Designing a minibinder against a sunflower Gnk2-like protein

The target is a Gnk2-like domain-containing protein from Helianthus annuus.

Target sequence: MKKQMKMKTITLLLHLLQIILNVANFTMAEPIYSEIFLCRKDSGTYEPNSLYKTNLMSALKSLPALTSKSIGVKPNQVTAIALCAGYLNPQDCKSCVDKTIPLLLQKCPNQKGAAAWMMKCHGCRIITFTYTDSPEDLL

Starting binder sequence: SEEERAYIKELLDVAEEVFKENGINMDSAFIVLRRLFLGPDPNLKFEDLSREEQLLVFEFLKNLIKILKEEGAPIPKEIEKFVDEKLAELEQ

All structures and binding effects here are computed, and only experiments could confirm them.

Does the binder substitution E71N help, hurt or leave binding unchanged? It is predicted to be neutral. In helix 3, glutamate hydrogen-bonds to the backbone of target M5 and touches target M5 and I10. The shorter asparagine keeps only the M5 contact, so the rest seems dispensable. The starting design remains the incumbent, the best so far, which only an improvement replaces.

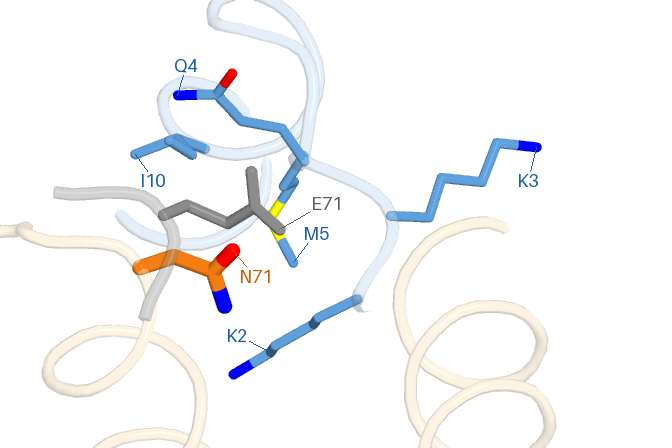
E71N near target M5 and I10, with the old side chain gray, the new one orange and target residues blue. Here and below, any dashes link polar atoms that lie close in one sampled model; the text goes by what most predictions agree on, which may be fewer bonds.

What does Y7E do to binding? Nothing notable, by prediction. Tyrosine in helix 1 rests against target L12 and H15 and hydrogen-bonds to that histidine. Glutamate gives up the ring's packing but preserves the hydrogen bond, which may be enough here.

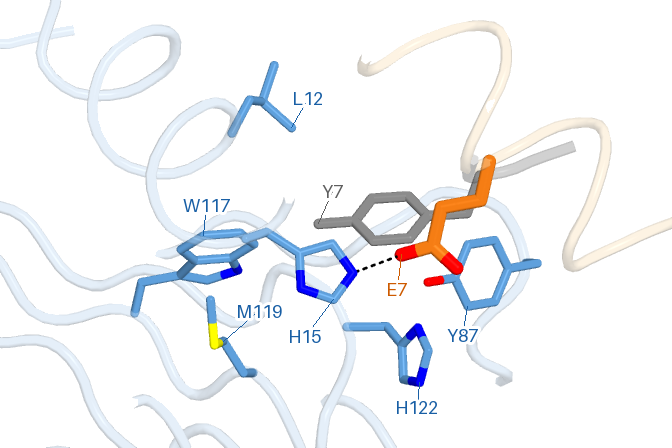
Y7E with target L12 and H15.

True or false: L12V would favor binding over the incumbent. False; modelled binding is about the same. The binder's leucine in helix 1 meets target L16, which the shorter valine only grazes. That contact apparently contributes little.

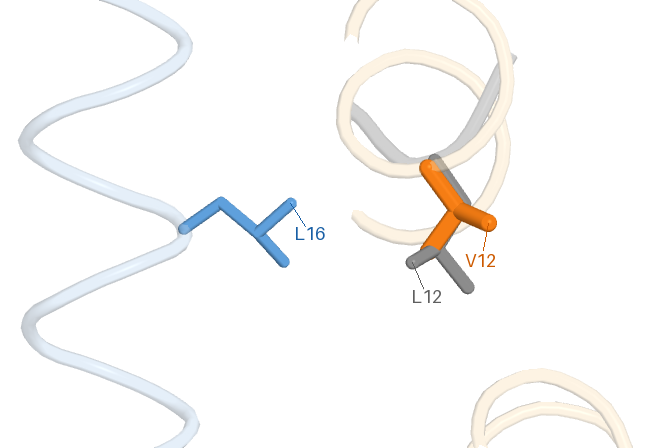
L12V with target L16.

How would you rate P74F? It helps predicted binding. The loop proline makes a backbone hydrogen bond to target Y33. Phenylalanine instead bonds backbone to backbone with target F37 and lies against target K107, while binder G72 gains a backbone bond with target C39. Some contacts elsewhere are lost, including binder A73 with target L14.

Proline has no amide hydrogen to donate and restricts the backbone, so replacing it plausibly lets the loop pair with the target's strand. The P74F design becomes the incumbent.

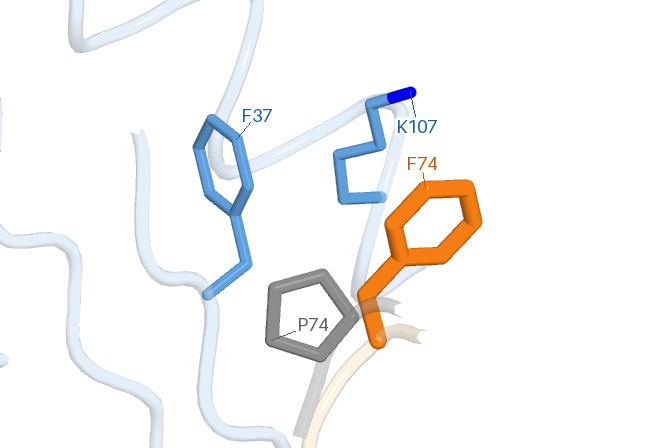
P74F with target F37 and K107, the old binder laid onto the new pose.

What happens to binding with L64F? It holds steady in the prediction. Leucine in helix 3 sits against target L13 and L17, and the larger ring also reaches target L16. However, binder Y7, F60 and L68 each give up a contact, which may offset the gain.

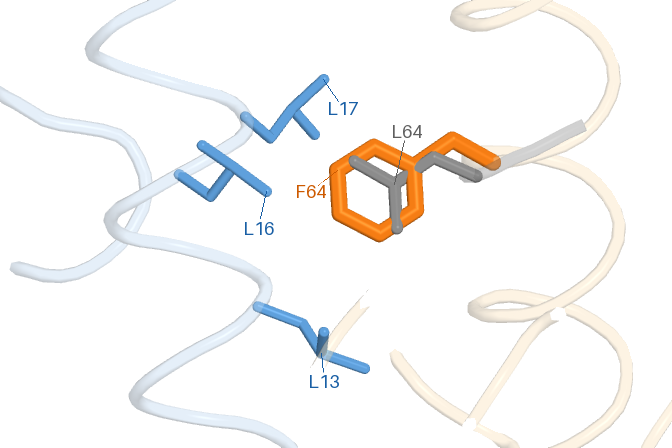
L64F with target L13, L16 and L17.

Is it true that E71D would favor binding? No; binding is expected to be essentially unaffected. Aspartate retains glutamate's packing and backbone hydrogen bond with target M5 and also touches target Q4, while binder E70 forms a salt bridge with target K2. As with asparagine, a shorter polar side chain seems to serve equally well.

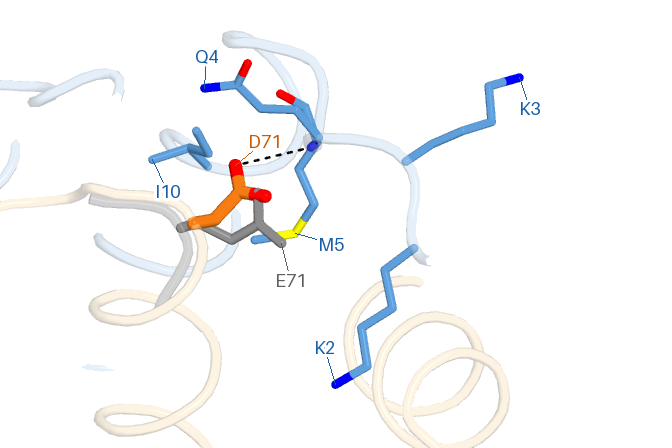
E71D with target K2, Q4 and M5.

Is F82Y helpful, harmful or neutral? The prediction is neutral. Phenylalanine in helix 4 contacts target L21, A24 and F26. Tyrosine stays against target F26 and hydrogen-bonds to the backbone of target A24, apparently an even trade for the lost packing.

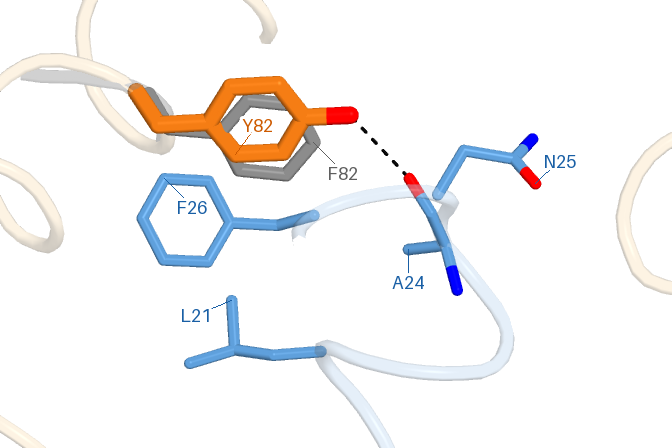
F82Y with target L21, A24 and F26.

What does E78L do to binding? It weakens predicted binding. Glutamate in helix 4 lies against target F26, and so does leucine, while binder F82 loses touch with target A24. The contacts do not readily explain the decline, though the charge may matter. The incumbent keeps E78.

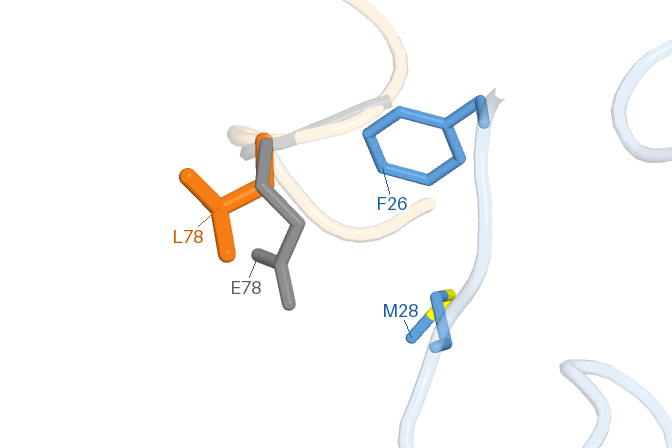
E78L with target F26 and M28.

True or false: I79T would favor binding. False; it is predicted to disfavor it. Isoleucine in helix 4 fits against target L21, F26 and M28, whereas threonine reaches only F26. A smaller, polar side chain probably leaves this hydrophobic patch poorly covered.

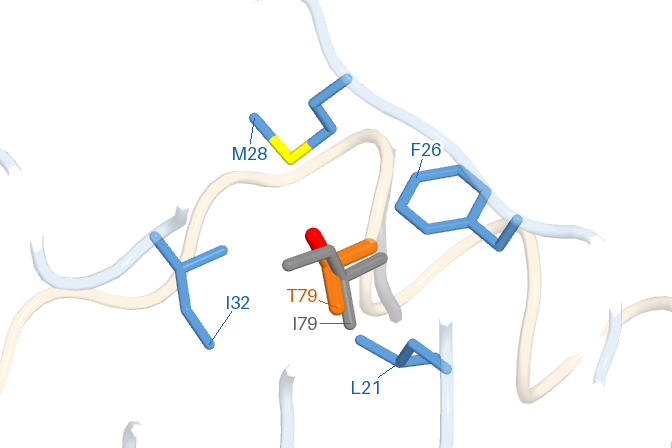
I79T with target L21, F26 and M28.

Does F74E help, hurt or make no difference? It hurts modelled binding. The backbone bond to target F37 and the packing against target K107 give way to glancing contacts, with no salt bridge to the lysine. Simply removing proline is therefore not enough. The ring may hold the loop in place by resting on lysine's hydrocarbon stem.

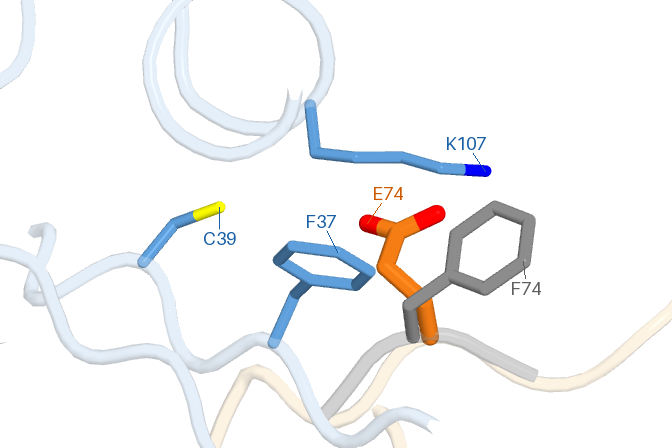
F74E with target F37, C39 and K107.

How does V18I affect binding? Hardly at all, as computed. Isoleucine keeps valine's contacts from helix 1 to target M5 and L13 and adds target T9, while binder N22 loses its hydrogen bond to target K2. Either branched side chain appears adequate.

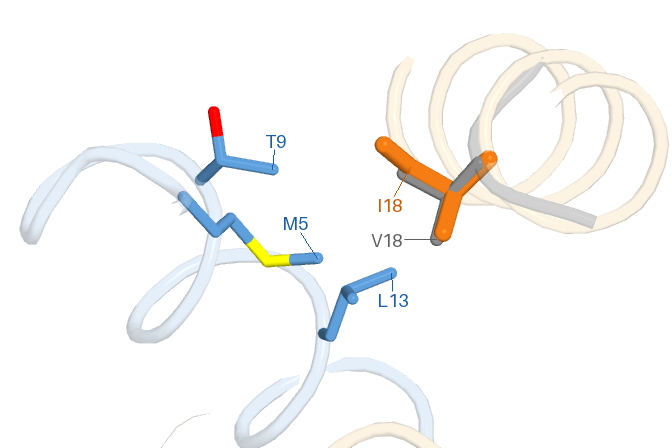
V18I with target M5, T9 and L13.

Would K69N favor binding over the incumbent? No; predicted binding stays level. This helix 3 residue hydrogen-bonds to target K41 through its own backbone, which asparagine does just as lysine did. That probably explains why the side chain matters little.

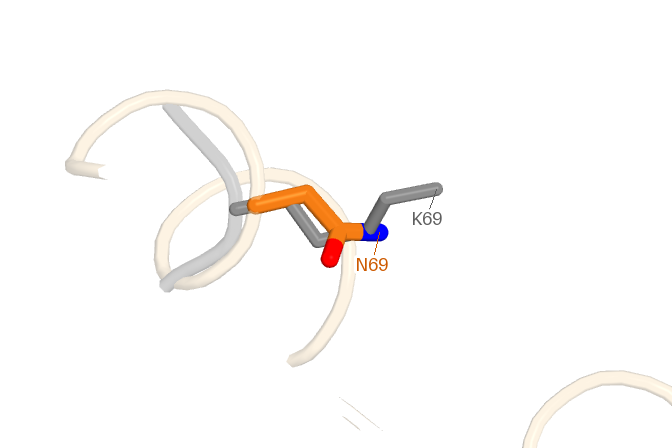
K69N, with no target residue close enough to be drawn.

How would you rate L12K? It is neutral in the model. Lysine abandons leucine's contact with target L16 and finds no lasting partner, while small gains and losses occur elsewhere. Together with the valine trial, this suggests that binder position 12 is peripheral.

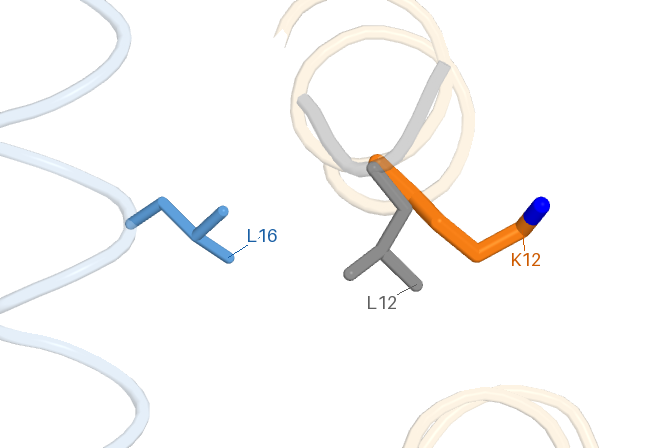
L12K with target L16.

What does L68N do to binding? It is expected to weaken it. Leucine in helix 3 nestles among target I10, L13 and L14. Asparagine loses I10 and sets a polar amide against the two leucines, whose side chains offer no hydrogen bonds to replace those it would make with water. That mismatch is a likely cause.

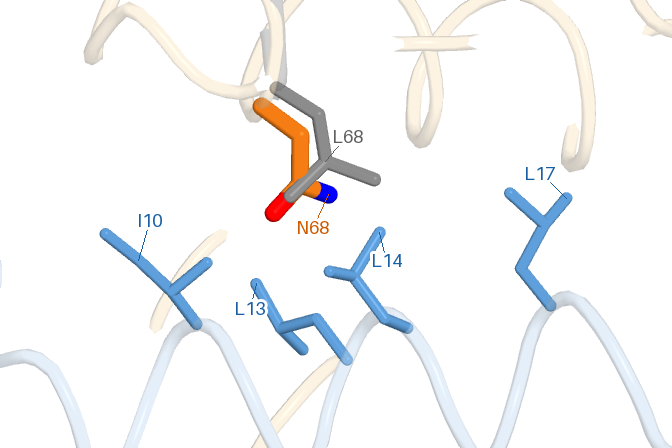
L68N with target I10, L13 and L14.

True or false: I79F would favor binding. False; the prediction is weaker binding. Phenylalanine keeps isoleucine's contacts with target L21, F26 and M28 and adds target L17 and I32, so touching more residues is no guarantee. Since threonine also fares worse, the site seems to need both isoleucine's hydrophobicity and its moderate size.

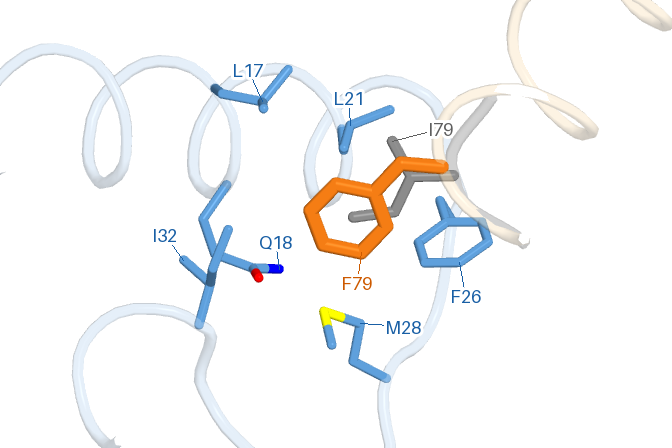
I79F with target L17, L21, F26, M28 and I32.

Does E78F help, hurt or change nothing? It hurts predicted binding. The ring keeps glutamate's contact with target F26 and reaches target M28, but binder I79 loses M28 and binder F82 loses target A24. Crowding could contribute, yet leucine is also worse here, so the shared loss of a charged, water-friendly side chain is the simpler inference.

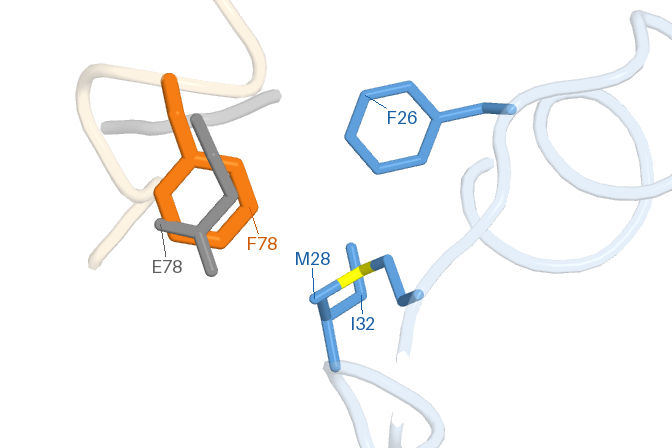
E78F with target F26 and M28.

What happens to binding with G72I? It weakens in the model. Isoleucine gains hydrophobic contact with target I10 and L14, but the glycine's backbone bond to target C39 disappears, as does the one between binder F74 and target F37. Glycine can adopt backbone angles that branched residues resist, and the strand pairing may depend on that freedom.

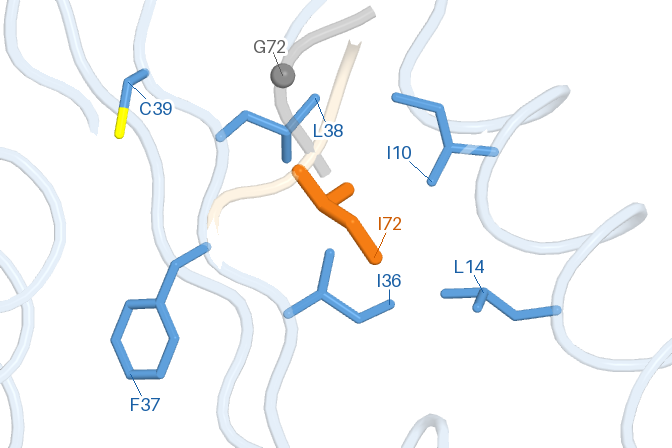
G72I with target I10, L14, F37 and C39.

Is it true that F82W would favor binding? No; computed binding barely moves. Tryptophan meets the same target residues as phenylalanine, L21, A24 and F26, while binder E78 loses its contact with target F26. This position seems to accept any of the aromatics tried.

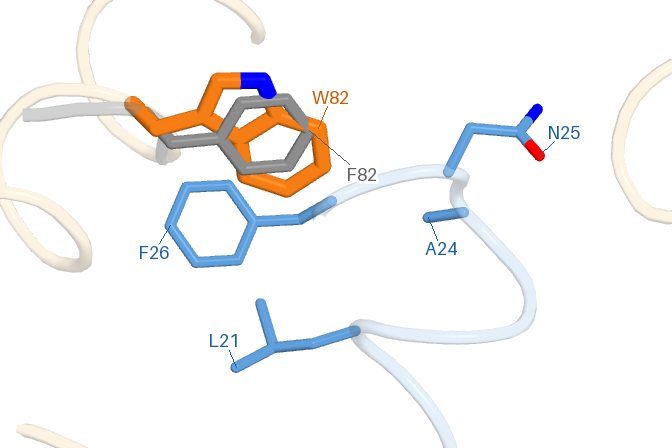
F82W with target L21, A24 and F26.

Is A73V helpful, harmful or neutral? It helps predicted binding. The loop alanine only brushes target I10, F37 and L38, whereas valine settles against target I10 and L14. These are the residues that isoleucine reached from binder position 72, but now the backbone bonds to the target's strand survive. Binder E71 also gains a hydrogen bond to target Q4, while binder V18, N22 and E47 lose contacts. Filling a hydrophobic gap without disturbing the loop is the likely benefit, and this design becomes the incumbent.

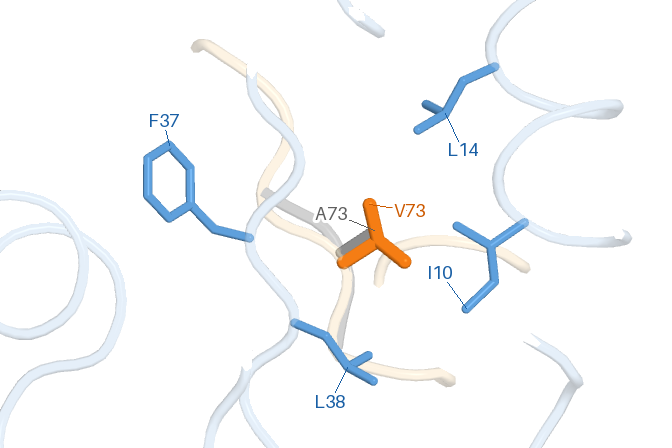
A73V with target I10, L14, F37 and L38.

The best design overall carries P74F+A73V. Its predicted binding is far better than the starting design's, and its interface is modelled with confidence.

Final binder sequence: SEEERAYIKELLDVAEEVFKENGINMDSAFIVLRRLFLGPDPNLKFEDLSREEQLLVFEFLKNLIKILKEEGVFIPKEIEKFVDEKLAELEQ

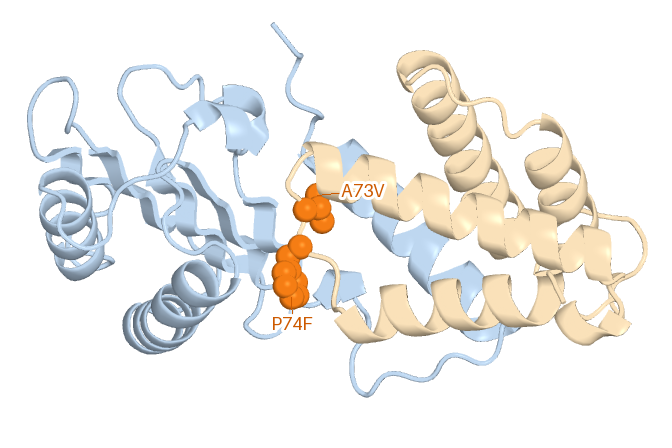
The final complex, with the target pale blue, the binder pale orange and the substituted side chains as orange spheres.

The predictions favor a binder that covers the hydrophobic face of the target's helix, from I10 to A24, with nonpolar side chains. Binder L11, L33, F37, F46, F58, F60, L61, L64, I65 and L68 provide that cover, although only positions 64 and 68 were varied. In helix 4, the favored choices are isoleucine at 79 against target L21, F26 and M28, an aromatic at 82 and glutamate at 78. The predicted gains come from the binder's loop: glycine at 72 pairs with the backbone of target C39, valine at 73 meets target I10 and L14, and phenylalanine at 74 pairs with target F37 and leans on target K107.

Binder positions 7, 12, 18, 69 and 71 tolerate the substitutions tried. The predictions argue against polar side chains at 68 and 79, extra bulk at 72 and 79, hydrophobic replacements at 78, and proline or glutamate at 74. Added hydrophobic contact appears to pay where it fills a gap and leaves the backbone pairing intact.